# Mutating a nanobody against an Imm32 family immunity protein

A bulky tryptophan on a helix is the landmark of this site on the Imm32 family immunity protein from Brevundimonas sp. The binder was a 125-residue nanobody, numbered here sequentially rather than by an antibody scheme.

Target: MPAATPEDQKAVSEIYDALWALVDRRTQPEQFPEFVATRHHENAVELAGNTDGLLLLAAYALRTAMAKHEGYHEHIDEVAFAKAGSVSVIISRL

Starting nanobody: QVQLVESGGGLVQAGGSLRLSCAASGRTLYIVIMGWFRQAPGKEREFVAAITKFNKRTYYADSVKGRFTISRDNAKNTVYLQMNSLKPEDTAVYYCAASDGSIRYYNDPDDYNYWGQGTQVTVSS

Backbone model:
């Protein structure tokens, strides 16, 4: 997608901010984002998570989509919010 | 657009304790990890501890494991480093660091894009 207009950039930024704020507000000591990526067969990967984990995955994808530079990427692994044992996921902007 | 301010450093005798604080301000909503690095004179900046925002996973350098505890108060956007059983080798400037980006290595300073100005910790024999 070509560079968004100022109106489009603002709209996307508001969606991103609202999504992060929602996950942050919902996060509690015993209720936090959970996400795991699992390879099932040679051609399938399952991306599973609780509601907050899937919302956060969407936020990572949105931030990557809005990146200024081709090749920008995000890692989703144990350091981010994936559970131990998840395969590493890389979301990249073409 | 994020500022980090450290406090709590000072002079302490070996075997003593200190608690460092790092308050984050600005656009802090997106910070996913905060941590502490330290630098002694003539040495490279080295990793001390880090804590993630959402699942509060903690990471420690081997040299501080069991003596230091990192914690986070998300409501105050503040990270603490409780430093017990201090040794002269812990003498350094302690820097708070944070990232709102993709983190590949929690112990690599290049993965952190916000830094405090540092607070001196001096442990006397």
């Amino acid at each position: 997608m070509p560079a968004a207009t100022p109106e489009d950039q603002k709209a996307v930024s508001e969606i991103y901010d609202a999504l992060w704020a929602l996950v942050d507000r919902r996060t509690q000591p015993e209720q936090f984002p959970e996400f795991v990526a699992t390879r099932h067969h040679e051609n399938a990967v399952e991306l599973a998570g609780n509601t907050d984990g899937l919302l956060l995955l969407a936020a990572y994808a949105l931030r990557t989509a809005m990146a200024k530079h081709e090749g920008y990427h995000e890692h989703i692994d144990e350091v981010a919010f994936a559970k131990a044992g998840s395969v590493s996921v890389i979301i990249s902007r073409l | 657009q994020v500022q980090l301010v450290e406090s709590g450093g000072g002079l302490v005798q070996a075997g003593g304790s200190l608690r460092l604080s790092c308050a984050a301000s600005g656009r802090t909503l997106y910070i996913v990890i905060m941590g502490w690095f330290r630098q002694a004179p003539g040495k490279e900046r080295e990793f001390v501890a880090a804590i993630t925002k959402f699942n509060k996973r903690t990471y420690y350098a081997d040299s501080v494991k069991g003596r230091f505890t990192i914690s986070r108060d998300n409501a105050k956007n503040t990270v603490y480093l409780q430093m017990n059983s201090l040794k002269p080798e812990d003498t350094a400037v302690y820097y708070c660091a944070a990232s709102d980006g993709s983190i590949r290595y929690y112990n690599d300073p290049d993965d952190y894009n916000y830094w405090g100005q540092g607070t001196q910790v001096t442990v006397s024999s």

The structures, and every verdict on whether binding rose or fell, were computed rather than measured. Each mutant was built on the working design, meaning the best so far, and compared with it. All mutations were in the nanobody.

## CDR2 and the target's Glu78 loop

Judged against the starting design, the mutant with arginine 57 to tyrosine and arginine 104 to histidine had a firmer predicted hold. In CDR2, Arg57 had formed a salt bridge with target Glu78. Tyr57 instead lay against Glu78, Lys83 and Ala84 and hydrogen-bonded to the Ala84 backbone, while nanobody Tyr59 gained a hydrogen bond to Glu78. In CDR3, His104 kept the contact with target His75 and added a hydrogen bond. Both mutations were carried forward.

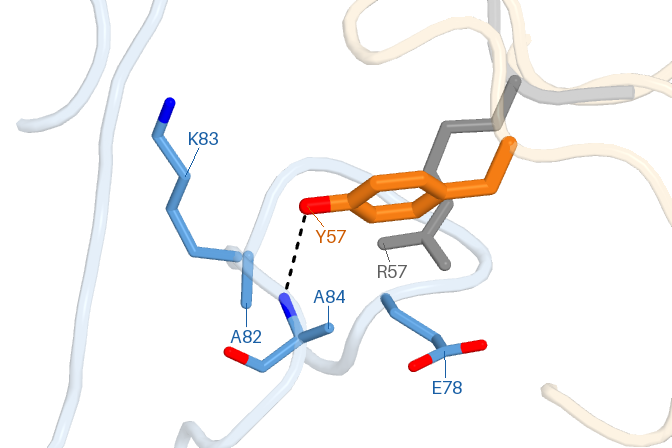
Arginine 57 to tyrosine near Glu78, Lys83 and Ala84, with the old side chain gray, the new one orange and target residues blue. Only one of the repeated predictions is pictured each time, with dashes for its possible hydrogen bonds; the discussion ignores those that don't recur across predictions.

After threonine 52 to glutamine and serine 102 to glycine, modelled binding moved sharply downward, and no reliable complex emerged. Thr52 had rested against target Val79, where a longer side chain may not fit. Ser102 had only grazed the target.

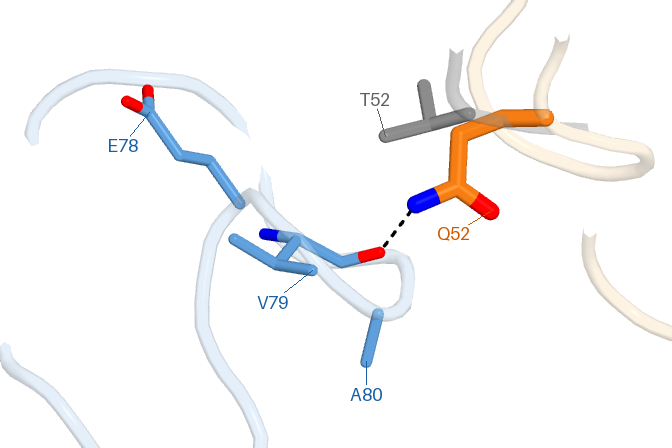
Threonine 52 to glutamine beside target Glu78, Val79 and Ala80.

Tyrosine 57 to arginine with serine 102 to alanine seemed to diminish predicted affinity greatly. The model could not place this mutant with confidence. Losing the ring's broad contact with the Glu78 loop was a plausible cause.

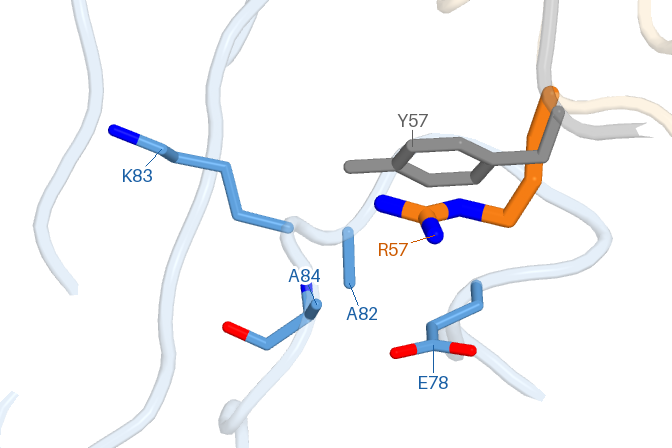
Tyrosine 57 to arginine beside target Glu78, Lys83 and Ala84.

## Asp24 and the patch around Phe32

Next came leucine 29 to asparagine, lysine 53 to arginine, asparagine 55 to tyrosine and serine 102 to alanine, which together improved predicted binding. Asn55 had hydrogen-bonded to the backbone of target Ala82. Tyr55 spread across Phe32, Glu34, Phe81, Ala82 and Lys83 and bonded to the Phe35 backbone, suggesting that this patch suited a large ring.

Arg53 preserved the salt bridge to target Asp24. In CDR1, Asn29 still touched Asp24 but gave up leucine's contacts with Trp20 and Ala21, and nanobody Phe54 traded Trp20 for Phe32. All four mutations were kept. Ala102 still only brushed the target, but its presence here pointed to position 57 in the previous loss.

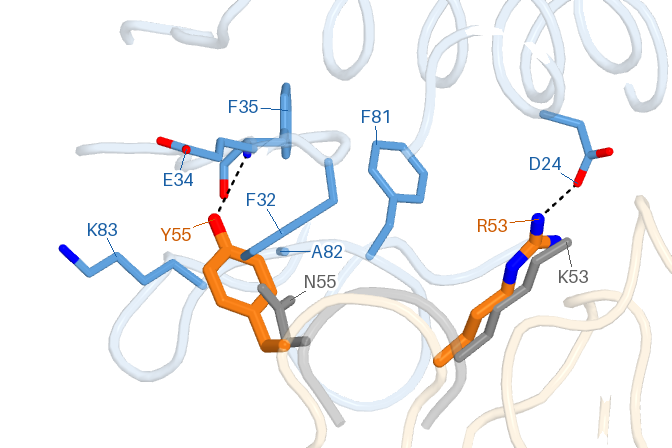
Asparagine 55 to tyrosine and lysine 53 to arginine, with target Asp24, Phe32, Glu34 and Phe81.

Against this working design, asparagine 29 to glutamate, tyrosine 57 to leucine, alanine 102 to serine and tyrosine 106 to leucine gave a much looser predicted hold. No dependable pose was found. The mutant had lost rings facing target Glu78 and Val79, and Glu29 may have been repelled by Asp24.

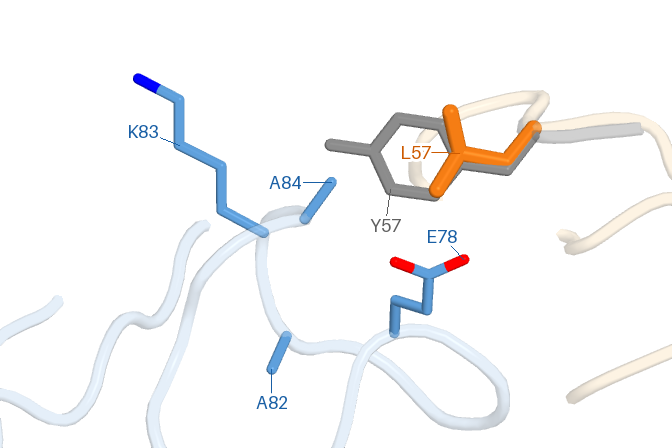
Tyrosine 57 to leucine, laid onto the earlier design's pose, near target Glu78, Lys83 and Ala84.

Modelled binding fell steeply after asparagine 29 to histidine, tyrosine 30 to valine, phenylalanine 54 to arginine and isoleucine 103 to aspartate. The binding geometry was left uncertain. Phe54 had nestled among target Thr27, Phe32, Pro33, Leu56 and Phe81, and Ile103 against Val79, so charges on these largely nonpolar surfaces were probably costly. Val30 also removed the side chain that had reached Tyr16, Asp17 and Trp20.

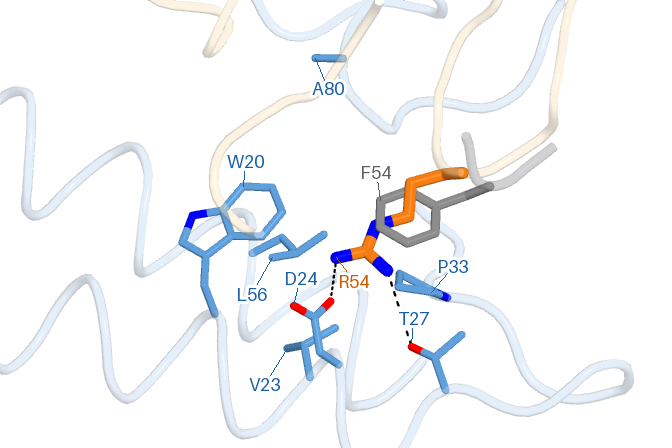
Phenylalanine 54 to arginine among target Trp20, Thr27, Pro33 and Leu56.

Combining asparagine 29 to serine, tyrosine 57 to arginine, alanine 102 to serine and histidine 104 to arginine appeared to weaken modelled affinity severely. Arg57 touched target Glu78 but not Lys83 or Ala84, Tyr59 let go of Glu78, and Arg104 lacked the hydrogen bond to His75. Ser29 stayed against Asp24, and a new bond from Ser102 to the His73 backbone apparently could not compensate.

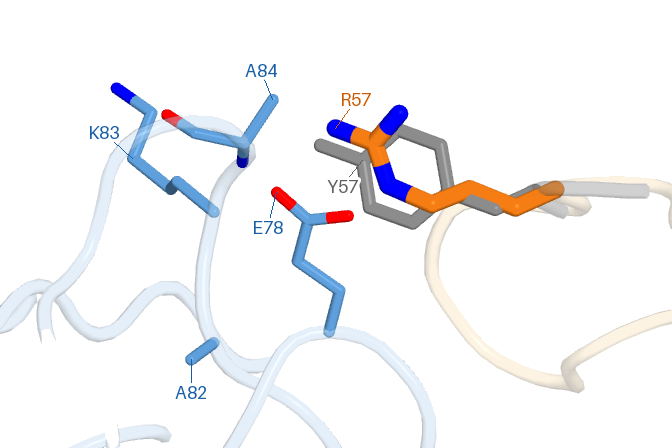
Tyrosine 57 to arginine facing target Glu78, Ala82 and Ala84.

Another mutant paired phenylalanine 54 to leucine with tyrosine 59 to glutamine, which made predicted binding far worse. It had no convincing docked position. Leucine may have underfilled the target's Phe32 patch, or glutamine may have failed to replace Tyr59 against Glu78.

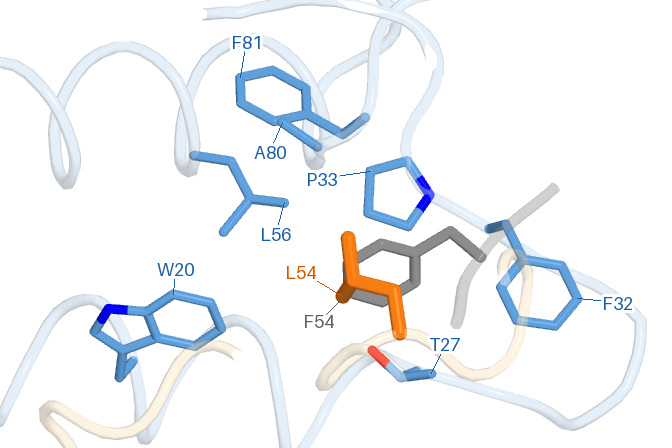
Phenylalanine 54 to leucine among target Phe32, Pro33, Leu56 and Phe81.

## Trp20, the His73 strand and Val79

With valine 32 to isoleucine and glycine 101 to arginine, the computed hold was firmer. Ile32, in CDR1, met target Trp20 and Ala80 just as valine had. Gly101 had hardly touched the target, whereas Arg101 hydrogen-bonded to the His73 backbone. Its neighbours Asp100 and Ala102 gained backbone hydrogen bonds with Tyr60 and Glu74 respectively, so CDR3 seemed better seated. Both mutations joined the working design.

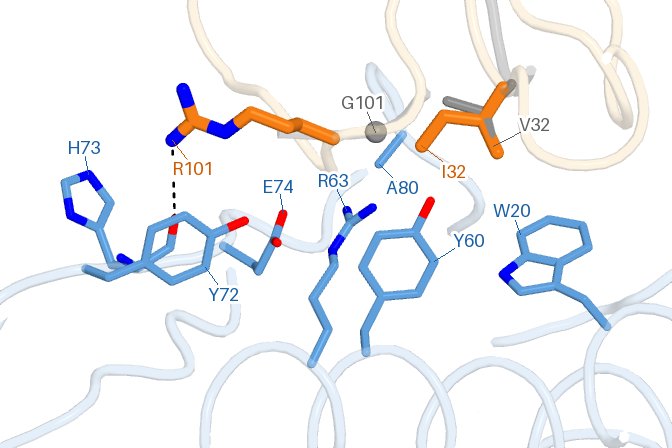
Valine 32 to isoleucine and glycine 101 to arginine, with target Trp20, His73, Glu74 and Ala80.

Per the model, isoleucine 32 to valine with tyrosine 57 to arginine moved binding downward. Val32 kept target Trp20 but lost Ala80. Arg57 bonded to the backbones of Glu78 and Ala82, yet the contacts with Lys83 and Ala84 disappeared, as did Tyr59's hydrogen bond to Glu78.

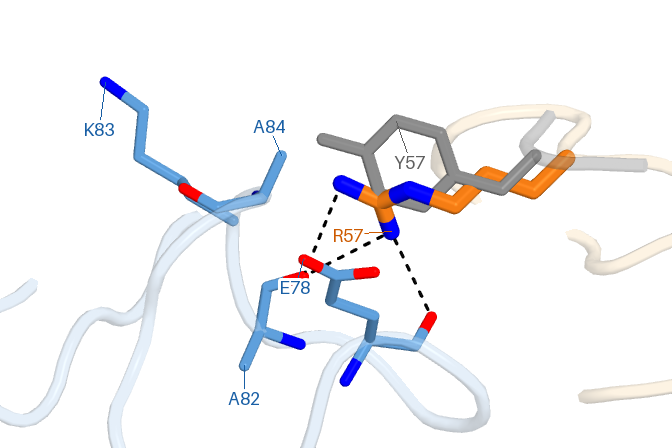
Tyrosine 57 to arginine alongside target Glu78, Ala82 and Lys83.

Threonine 52 to aspartate with tyrosine 106 to phenylalanine seemed to cut predicted affinity drastically, leaving no trustworthy pose. Both original residues had leaned on target Val79. A carboxylate beside that valine, and near Glu78, was the likelier problem, though the missing hydroxyl may also have mattered.

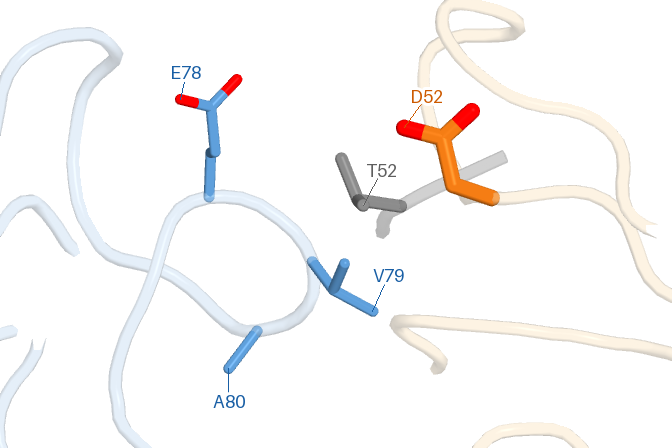
Threonine 52 to aspartate near target Glu78, Val79 and Ala80.

## The Asp17 helix and the target's strand and loop

Then came tyrosine 30 to arginine and aspartate 111 to glutamate, which improved computed binding. Tyr30 had lain against target Tyr16 and Trp20 and hydrogen-bonded to Asp17. Arg30 kept both aromatic contacts and formed a salt bridge with Asp17, a natural role for a long side chain with a positive tip. Position 111 made no lasting contact either way, so Arg30 probably mattered more. Both were retained.

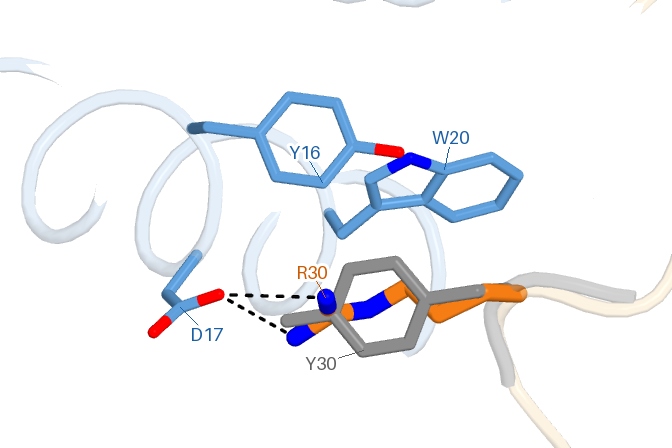
Tyrosine 30 to arginine with target Tyr16, Asp17 and Trp20.

Judged against that design, tyrosine 57 to arginine plus arginine 101 to tyrosine had a far looser predicted hold. Tyr101 touched target Arg63 but lost the bond to the His73 backbone. Arg57 made a salt bridge with Glu78 and backbone hydrogen bonds, but it missed Lys83, and Tyr59 again lost its bond to Glu78.

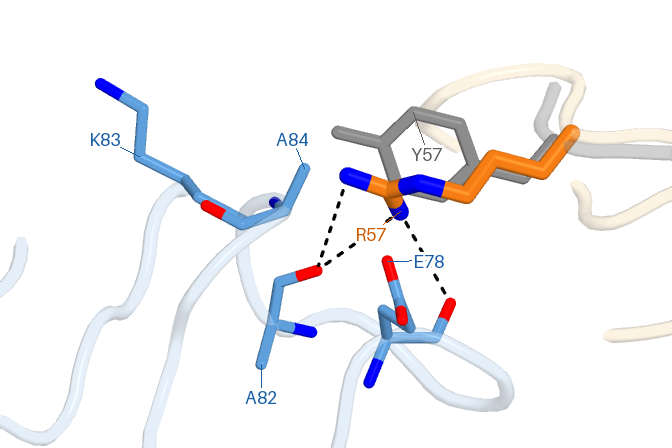
Tyrosine 57 to arginine next to target Glu78, Ala82, Lys83 and Ala84.

Modelled binding dropped a long way after asparagine 29 to serine, isoleucine 32 to valine, arginine 101 to isoleucine and histidine 104 to arginine. Ser29 still met target Asp24, but Val32 lost Trp20, and Ile101 touched Arg63 instead of bonding to His73. His104 had by now been hydrogen-bonding to Asp77, whereas Arg104 engaged only His75. These scattered losses probably added up.

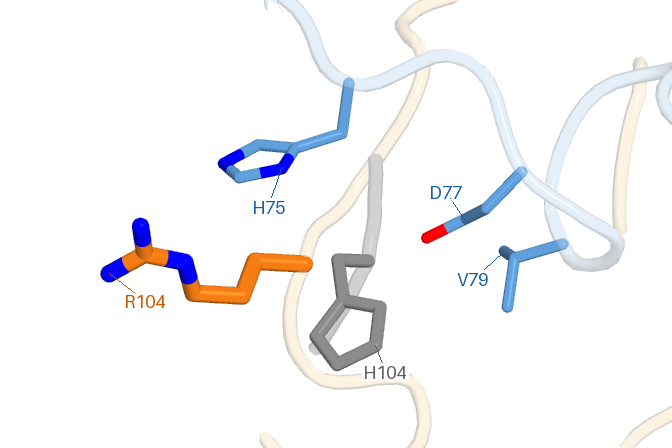
Histidine 104 to arginine near target His75, Asp77 and Val79.

Isoleucine 32 to phenylalanine with tyrosine 57 to tryptophan appeared to reduce predicted affinity greatly. The model settled on no credible arrangement. Both side chains had grown, and either may have been too bulky, the first between target Trp20 and Ala80, the second against the Glu78 loop.

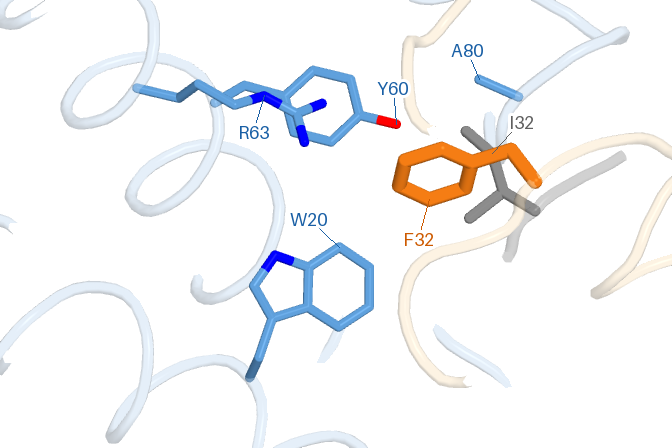
Isoleucine 32 to phenylalanine among target Trp20, Tyr60, Arg63 and Ala80.

A further mutant carried tyrosine 57 to phenylalanine and arginine 101 to histidine, which worsened predicted binding. Phe57 kept the ring contacts but had no hydroxyl for the target's Ala84 backbone, and Tyr59's bond to Glu78 vanished. His101 exchanged the His73 backbone bond for hydrogen bonds to Arg63 and Tyr72. Either change could have explained the decline.

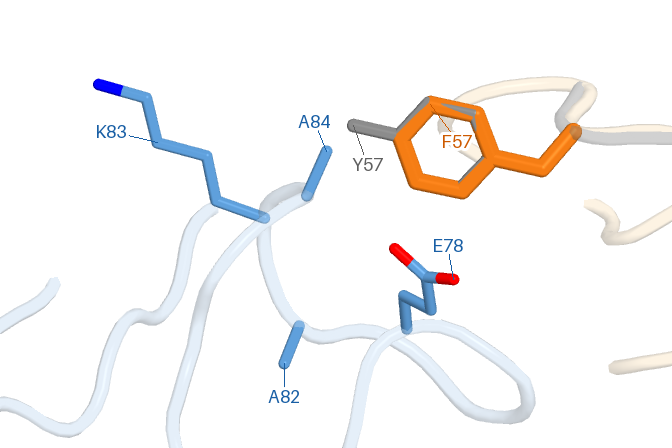
Tyrosine 57 to phenylalanine against target Glu78, Lys83 and Ala84.

## The whole interface

The best design was the one that introduced Arg30 and Glu111. It had a confidently modelled interface and far better predicted binding than the start.

Final nanobody: QVQLVESGGGLVQAGGSLRLSCAASGRTNRIIIMGWFRQAPGKEREFVAAITRFYKYTYYADSVKGRFTISRDNAKNTVYLQMNSLKPEDTAVYYCAASDRAIHYYNDPDEYNYWGQGTQVTVSS

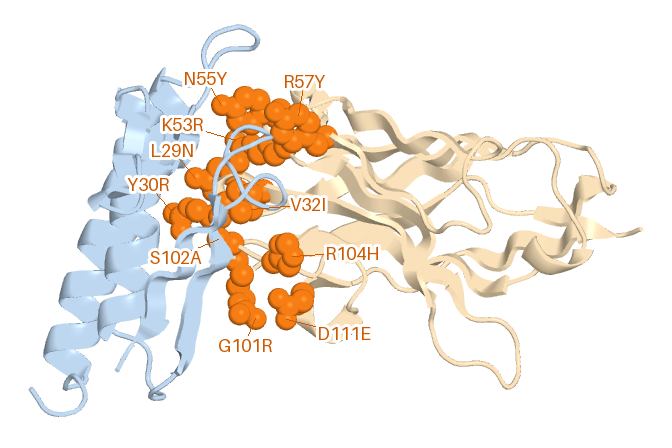
The final complex, with the target pale blue, the nanobody pale orange and side chains that differ from the start as orange spheres.

Since mutations always came in groups, individual preferences were inferences. The predictions favored positive side chains facing the target's acidic helix: Arg30 and the original Arg27 at Asp17, and Arg53 at Asp24. They favored a medium-sized hydrophobe, Ile32, between Trp20 and Ala80, and aromatic rings at 54 and 55 over the Phe32 and Phe81 patch.

Along the target's Glu78 loop they favored Tyr57, with both ring and hydroxyl, and Tyr59, with Thr52 and Tyr106 against Val79. In CDR3 they favored Asp100 paired with target Arg63, Arg101 reaching the His73 backbone, a small Ala102 along the strand, and His104 at His75 and Asp77.

The changes to avoid, on these predictions, were charges against nonpolar surfaces, extra bulk at 52, a ring at 32, and any of the tested replacements for Tyr57 or Arg101, even when the substitute made polar contacts of its own.